# Nanobody mutations at a strand-and-loop surface of a HicA family toxin

A binder that covers exposed strands and loops must replace the water around their backbone groups with hydrogen bonds of its own, while fitting an irregular mix of polar and nonpolar side chains. Here, a nanobody faced that problem on a type II toxin-antitoxin system HicA family toxin from *Olivibacter* sp. SDN3. All structures and binding effects were computed, and none was measured.

Target sequence: MLPFTQNTLDKLEALFKRMGYKVRYEKGNFRTGSCMLQSSKVIVVNRFSNIEVKINSLLDLLKTIDPDTSKLDEKQKQFYYTIKQTL

Starting nanobody: QVQLQESGGGLVQAGGSLRLSCAASGRTSSLYAVGWFRQAPGKEREFVATVLWSSGLTVYADFVKGRFTLSRDNAKNMVYLQMNSLKPEDTAVYYCGAHKKPGYVDAPSNYDYWGQGTQVTVSS

The two are predicted to dock like this:
């Protein structure tokens, strides 16, 4: 359903940023994931992951959290709820 | 089910070093992260460092400031916390925790399994 493209990654990053997170890319191993720091509202993503791995790791994080969506615009809310439904 | 056992704690003078070990056993292949927390008497558990289980990506609390290094021995299912330049404020019981689902790695409530803890005491 979601294409593994830069546009999809950009929309995910924008979604997290609008919900108050900073997205930070760090060096890691070939097999990479992402994680969140609650204290600083930071999402850490491995810089060297391919686009599919980056997108899937962000989707996994989004699936497990219940963030504040009040500042999302209508397109972002639709995107967010579509992701939460299909995950 | 996952079991965690810490070791390596002890008494050390300020400026000294200790290496903590966490042995993980059971169904470890599905873990998301394994990390270290610490707890001083009367305080809440405080995040120290974590490693993402599959990728080896490490994340540290700000107070660590390069003094601690987290590493993993995949073959032995061991996680090590090398603690250098220890200060009296580092005195605490150190706990190894394991986390199954992606998410916040610095929130103790997200960790599904805990070890019994190992005491670290740093004297001035």
């Amino acid at each position: 359903m979601l294409p593994f493209t830069q546009n999809t990654l950009d929309k995910l990053e924008a979604l997290f940023k609008r919900m108050g997170y900073k997205v930070r890319y760090e060096k890691g191993n070939f097999r990479t994931g992402s994680c969140m720091l609650q204290s600083s509202k930071v999402i850490v993503v491995n810089r060297f992951s391919n686009i599919e791995v980056k997108i899937n790791s962000l989707l996994d994080l989004l699936k497990t959290i219940d963030p504040d969506t009040s500042k999302l615009d209508e397109k972002q809310k639709q995107f967010y709820y579509t992701i939460k439904q299909t995950l | 089910q996952v079991q965690l056992q810490e070791s390596g704690g002890g008494l050390v003078q300020a400026g000294g070093s200790l290496r903590l070990s966490c042995a993980a056993s059971g169904r470890t292949s599905s873990l998301y992260a394994v990390g270290w927390f610490r707890q001083a008497p009367g305080k809440e558990r405080e995040f120290v460092a974590t490693v993402l289980w599959s990728s080896g990506l490490t994340v540290y609390a700000d107070f660590v400031k390069g003094r601690f290094t987290l590493s993993r021995d995949n073959a032995k299912n061991m996680v090590y916390l090398q603690m250098n330049s220890l200060k009296p404020e580092d005195t605490a019981v150190y706990y190894c925790g394991a986390h199954k689902k992606p998410g916040y790695v610095d929130a103790p409530s997200n960790y599904d399994y805990w070890g019994q803890g190992t005491q670290v005491t740093v004297s001035s």

Both chains were numbered sequentially, without an antibody numbering scheme. Each trial mutated the best design so far, called the template.

## CDR2 and the neighboring CDR1

The first trial made G56D in CDR2, where the glycine had no steady target contact. Predicted affinity rose, and the variant became the template. Asp56 formed a hydrogen bond with the target's Asn29, while nanobody Val59 lost contact with target Leu37. The added polar contact may have helped position the loop.

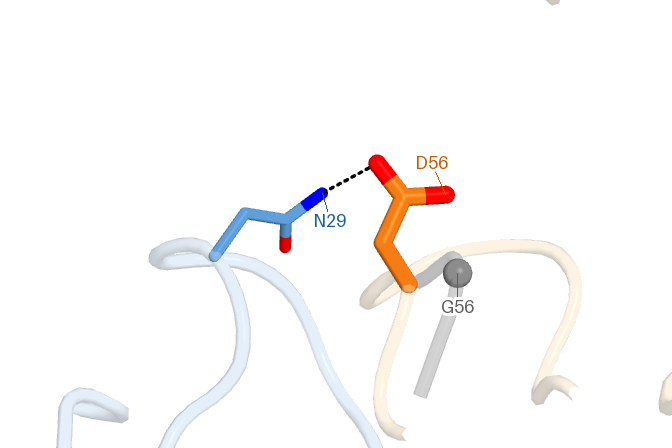
G56D beside Asn29, with the old residue in gray, the new one in orange and target residues in blue. Here and below, any dashes link polar atoms that lie close in one sampled model; the text follows the consensus of the predictions, so the two can differ.

Trial 2 combined L52Y and S55R. Leu52 had packed against target Gly33, Ser34 and Cys35, and the backbone of Ser55 had hydrogen-bonded to target Asn29. The pair was predicted to be very harmful, and no reliable pose emerged. Either larger side chain could have crowded this close approach.

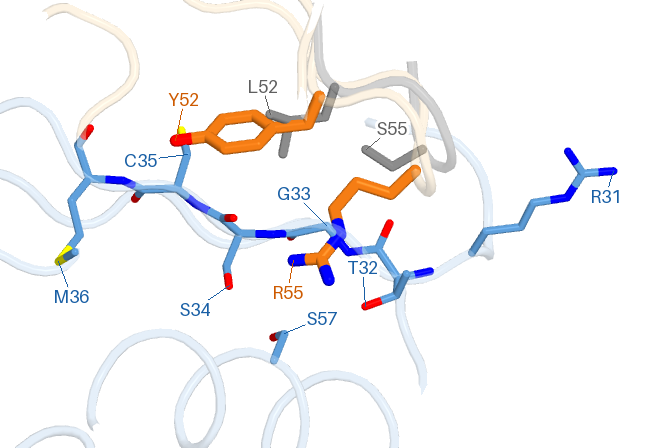
L52Y and S55R, overlaid on the template's pose, near target residues Arg31 to Met36.

In trial 3, L57R replaced a leucine lying against target Glu26 and Val44. Predicted affinity fell sharply, leaving the binding mode uncertain. Although arginine might have paired with Glu26, its charged group probably suited the surface around Val44 poorly.

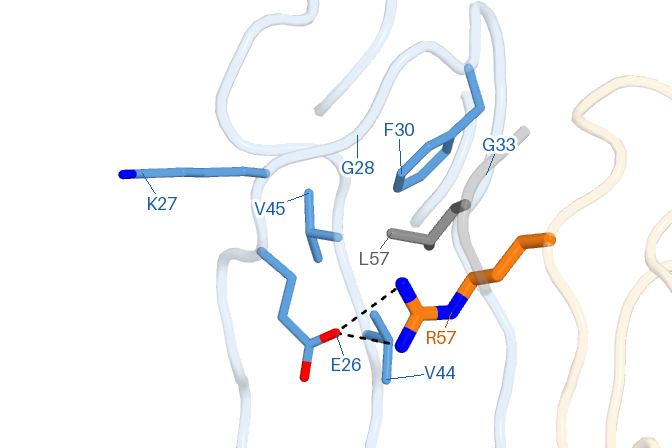
L57R near target Glu26, Lys27, Val44 and Val45.

Trial 4 tested Y32F in CDR1, whose tyrosine hydrogen-bonded to the backbone of target Ser34 and touched Cys35. The variant was predicted to bind more weakly and could not be placed with confidence. Phenylalanine retains the ring but lacks the hydroxyl, suggesting that the hydrogen bond mattered.

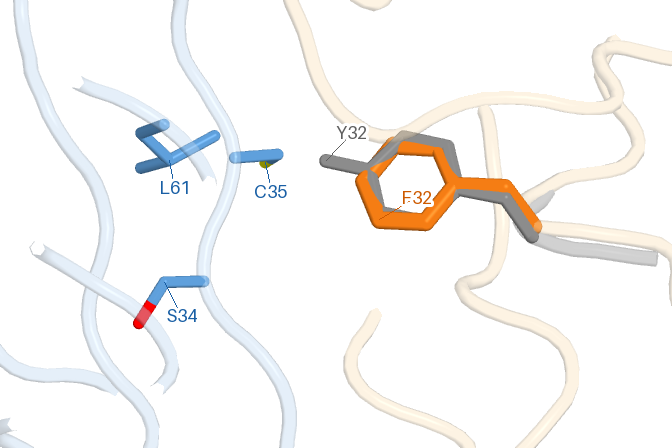
Y32F with target Ser34, Cys35 and Leu61.

Trial 5, D56K, reversed the charge of the residue bonded to target Asn29. This was predicted to be harmless but brought no clear gain, so Asp56 stayed. Lys56 only grazed Asn29, and nanobody Tyr104 gained contact with target Ile65. Apparently neither the negative charge nor its hydrogen bond was essential, which left the earlier benefit of G56D partly unexplained.

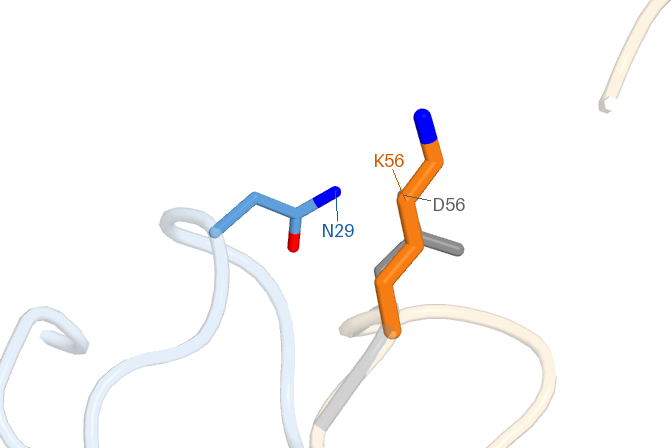
D56K beside target Asn29.

## CDR3 along the Met36 strand

Trial 6 paired G103L with Y104W. Gly103 had shared a backbone hydrogen bond with target Met36, while Tyr104 had bonded to Tyr21 and packed against Met36, Leu37 and Gln38. Together the mutations were predicted to destabilize the complex severely, and the pose was unresolved. Leucine may have obstructed backbone pairing, or tryptophan may have fitted the tyrosine's site badly.

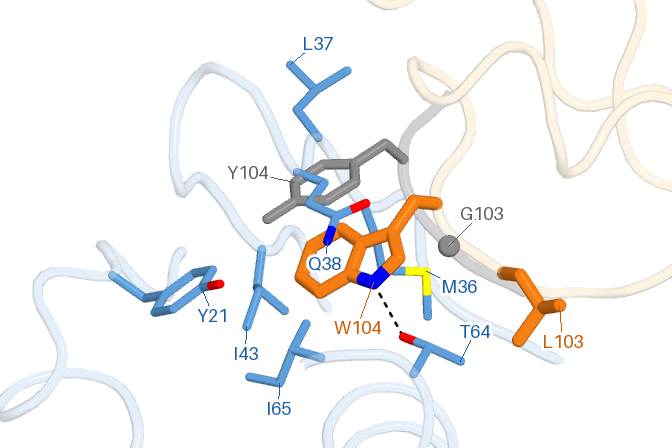
G103L and Y104W near target Tyr21, Met36, Leu37 and Gln38.

## CDR2 against the Asn29 loop

S55Y, in trial 7, put an aromatic ring on a residue whose backbone bonded to target Asn29. Predicted affinity dropped steeply, with no dependable placement of the nanobody. A backbone held so near the target probably left little room for the ring.

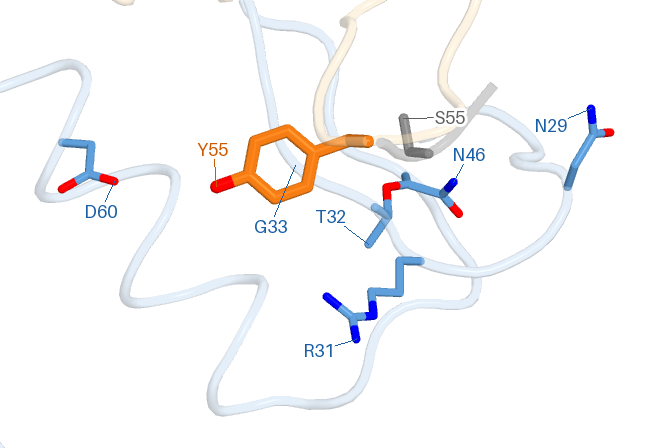
S55Y near target Asn29, Arg31, Thr32 and Asn46.

Trial 8 introduced S54A and S55A, at two serines that both bonded to target Asn29 through their backbones. The variant was predicted to bind more tightly and was carried forward. Those bonds persisted, and Ala55 added a backbone bond to target Thr32. Nanobody Leu57 gained contacts with Lys27 and Gly28, Val59 traded Cys35 for Leu37, and Asp56 lost its bond to Asn29. Removing the hydroxyls may have let the loop settle more closely, though neither mutation was tested alone.

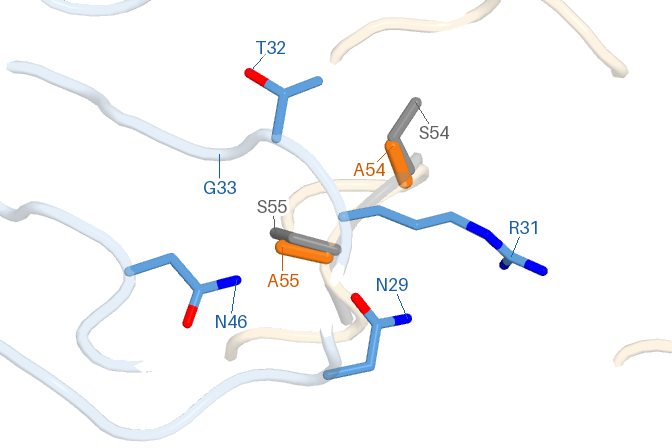
S54A and S55A with target Asn29, Arg31, Thr32 and Gly33.

Trial 9 joined Y32K to A55L, altering the tyrosine bonded to target Ser34 and the alanine bonded to Asn29 and Thr32. A large fall in affinity was predicted, without a trustworthy pose. Loss of the tyrosine and crowding at position 55 were both plausible causes.

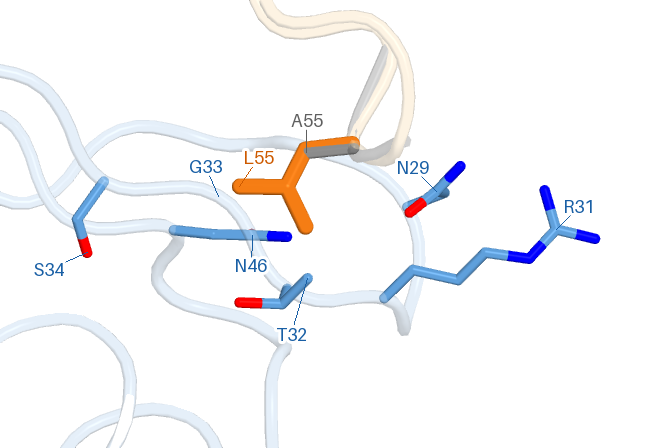
A55L, overlaid on the template's pose, near target Asn29, Thr32 and Asn46.

In trial 10, A54Y enlarged the other alanine, whose backbone bonded to target Asn29. It was predicted to be strongly harmful. Tyr54 merely brushed Asn29, Arg31 and Thr32. Nanobody Ala55 lost its bond to Thr32 and one to Asn29, and Leu57 lost Lys27. The rigid ring seemed to have dislodged the loop.

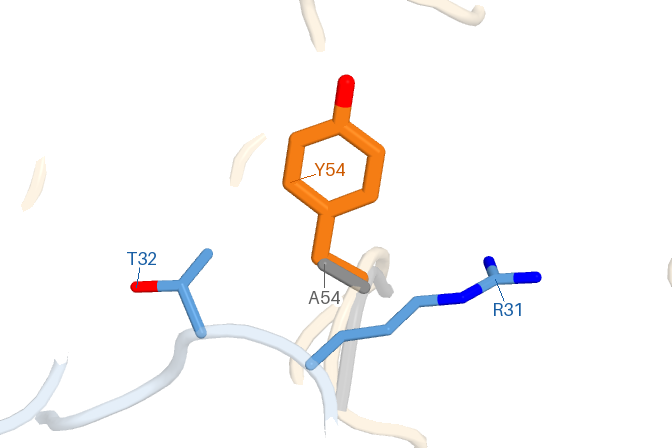
A54Y beside target Arg31 and Thr32.

## The base of CDR3 and the flanking contacts

Trial 11 made H99T at a CDR3 position with no steady target contact. The mutation was predicted to stabilize the complex and entered the template. Thr99 made no steady contact either, so the contacts did not explain the gain.

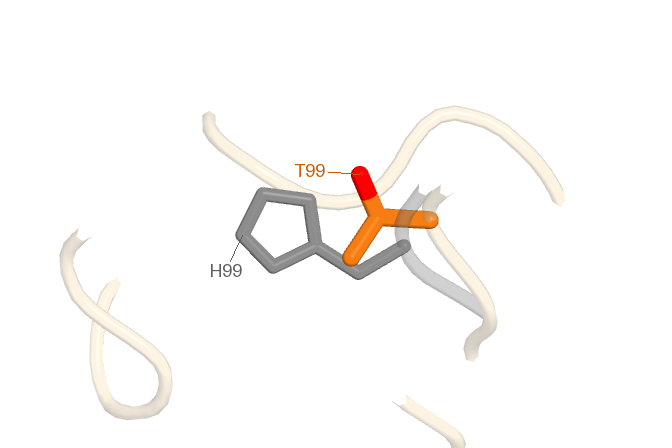
H99T, with no target residue close enough to be drawn.

Trial 12 combined A54K, L57M, K100R and P102V. Ala54 had bonded to target Asn29, Leu57 had touched Glu26, Lys27, Gly28, Val44 and Asn46, Lys100 had no steady partner, and Pro102 had rested on Asp60. Predicted affinity rose, and all four were retained. Lys54 kept the backbone bond and packed against Thr32, its flexible chain perhaps fitting where tyrosine had not. Met57 exchanged Lys27 and Gly28 for Val45, Val102 reached Thr64 as well as Asp60, and Arg100 had no steady contact. Better packing was a possible cause, but no single mutation could be credited.

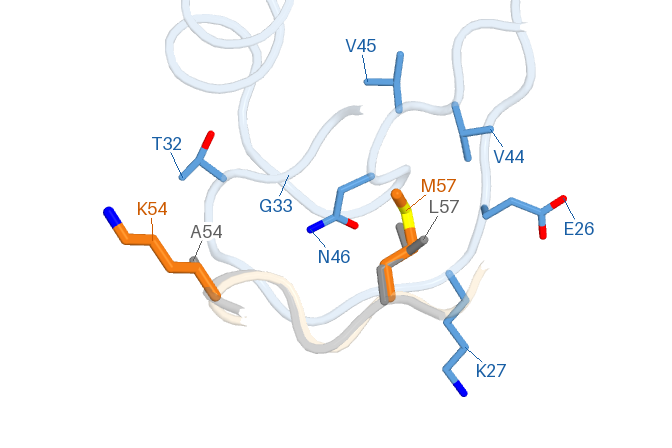
A54K and L57M near target Glu26, Thr32, Val44, Val45 and Asn46.

## CDR2 and CDR3 on the target strands

Trial 13 tested D56N with D106Y. Asp56 by then only skimmed target Lys27, Gly28 and Asn29. Asp106 packed against Leu37 and Gln38 and hydrogen-bonded to the backbones of Gln38 and Ser39 and the Ser39 side chain. Much weaker binding was predicted, and the pose was uncertain. Disruption of the Asp106 network seemed the likelier cause, although the mutations were not separated.

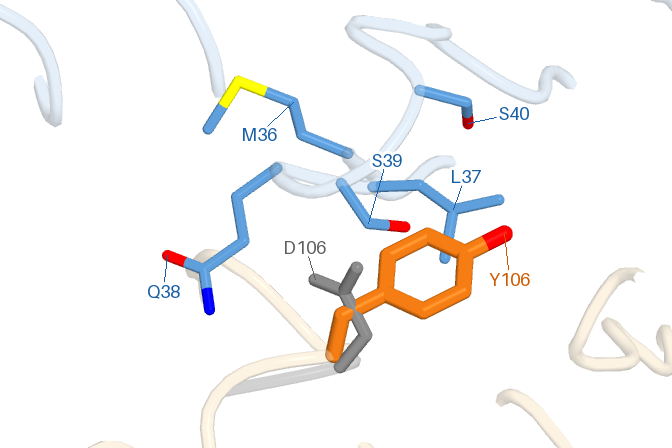
D106Y, overlaid on the template's pose, near target Leu37, Gln38 and Ser39.

D56P and Y104R followed in trial 14, changing the same lightly engaged aspartate and the tyrosine that bonded to target Tyr21 and lay against Met36, Leu37 and Gln38. Predicted affinity fell greatly, and no convincing pose was found. Proline could have distorted CDR2, while arginine removed aromatic packing and placed a charge beside nonpolar residues.

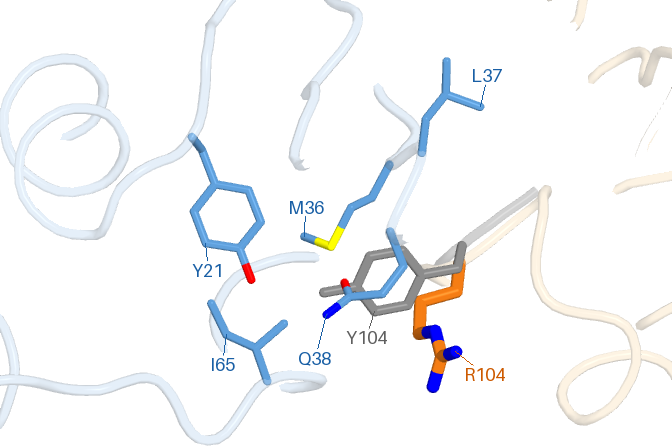
Y104R near target Tyr21, Met36, Leu37 and Gln38.

Trial 15 made M57N, at the methionine covering target Glu26, Val44, Val45 and Asn46. The mutation was predicted to destabilize the complex greatly, and the nanobody's placement was unreliable. A short polar amide probably could not supply the nonpolar packing of leucine or methionine.

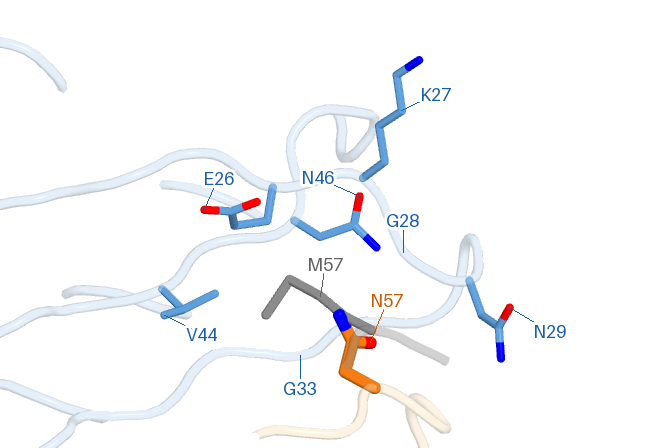
M57N near target Glu26, Val44 and Asn46.

In trial 16, D106Q replaced the aspartate bonded to target Gln38 and Ser39 with a longer, neutral amide. The variant was predicted to bind far more weakly and had no well-defined pose. Both the charge and the reach of the carboxylate could have been needed.

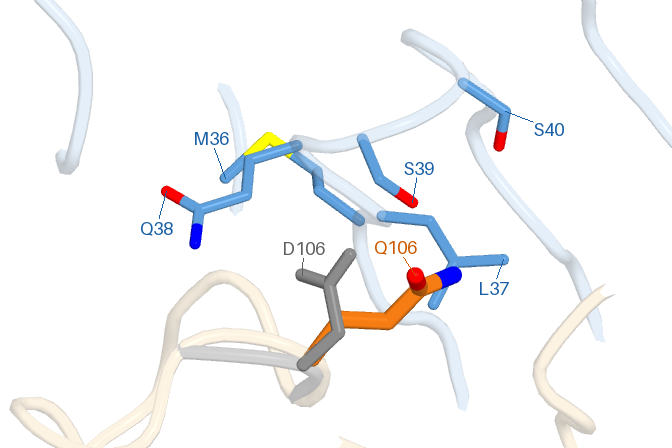
D106Q, overlaid on the template's pose, near target Leu37, Gln38 and Ser39.

Trial 17 paired M57Q with V105A. Met57 had occupied the patch around target Val44, and Val105 had packed against Cys35 while its backbone bonded to Met36. The combination was predicted to be severely harmful, with the binding mode in doubt. Glutamine added polarity and alanine removed nonpolar bulk, and either could have loosened the packing.

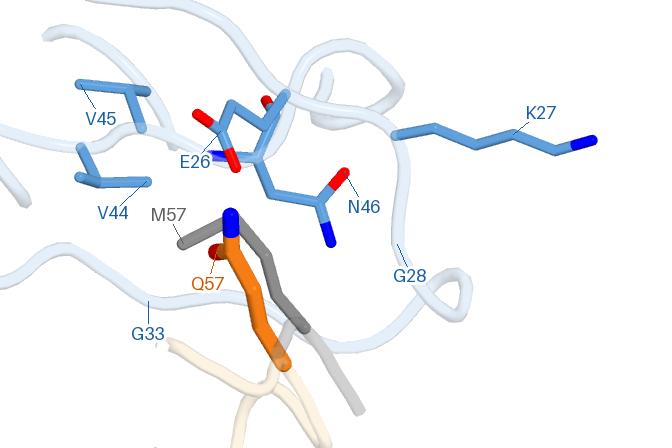
M57Q near target Glu26, Val44, Val45 and Asn46.

Trial 18, D106E, lengthened the side chain bonded to target Gln38 and Ser39 by one methylene while preserving its charge. Predicted affinity again fell sharply, and no credible pose resulted. Charge alone therefore seemed insufficient, as the hydrogen bonds probably depended on the short reach of aspartate.

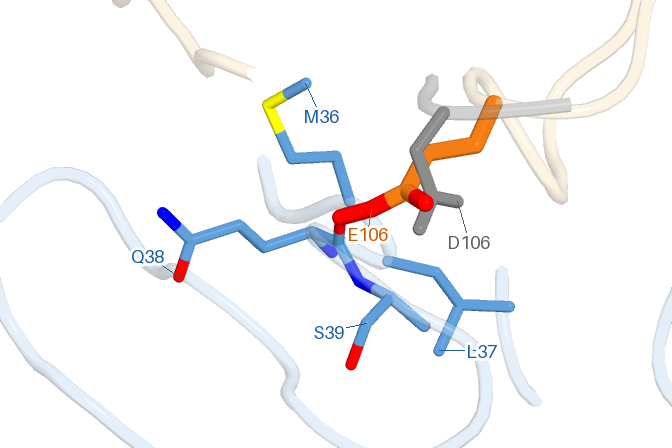
D106E near target Leu37, Gln38 and Ser39.

## The overall design

The best design came from trial 12 and carried G56D, S55A, H99T, L57M, K100R and P102V, with Ser54 changed through alanine to lysine. It was predicted to bind much more tightly than the starting nanobody, and its interface was modelled with confidence.

Final nanobody: QVQLQESGGGLVQAGGSLRLSCAASGRTSSLYAVGWFRQAPGKEREFVATVLWKADMTVYADFVKGRFTLSRDNAKNMVYLQMNSLKPEDTAVYYCGATRKVGYVDAPSNYDYWGQGTQVTVSS

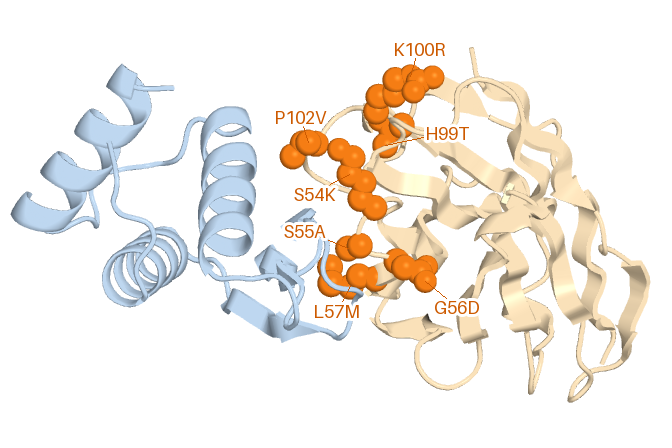
The final complex, with the target in pale blue, the nanobody in pale orange and side chains differing from the start as orange spheres.

The predictions favored a binder anchored by hydrogen bonds to the target's backbone. In CDR3, Gly103 and Val105 paired with target Met36, and Tyr104 packed alongside while bonding to Tyr21, although these three were mutated only in combinations. Position 106 favored aspartate against target Gln38 and Ser39, and CDR1 position 32 favored tyrosine, whose hydroxyl reached target Ser34.

In CDR2, the predictions favored a small residue at position 55 against target Asn29 and Thr32, and leucine or methionine at position 57 over target Val44. Position 54 accommodated serine, alanine or flexible lysine, and position 56 accepted either charge. Leu52 and Val102 supplied further packing. The changes to avoid were aromatic rings at 54 or 55, polar or charged side chains at 57, loss of the Tyr32 hydroxyl, and any lengthening of Asp106.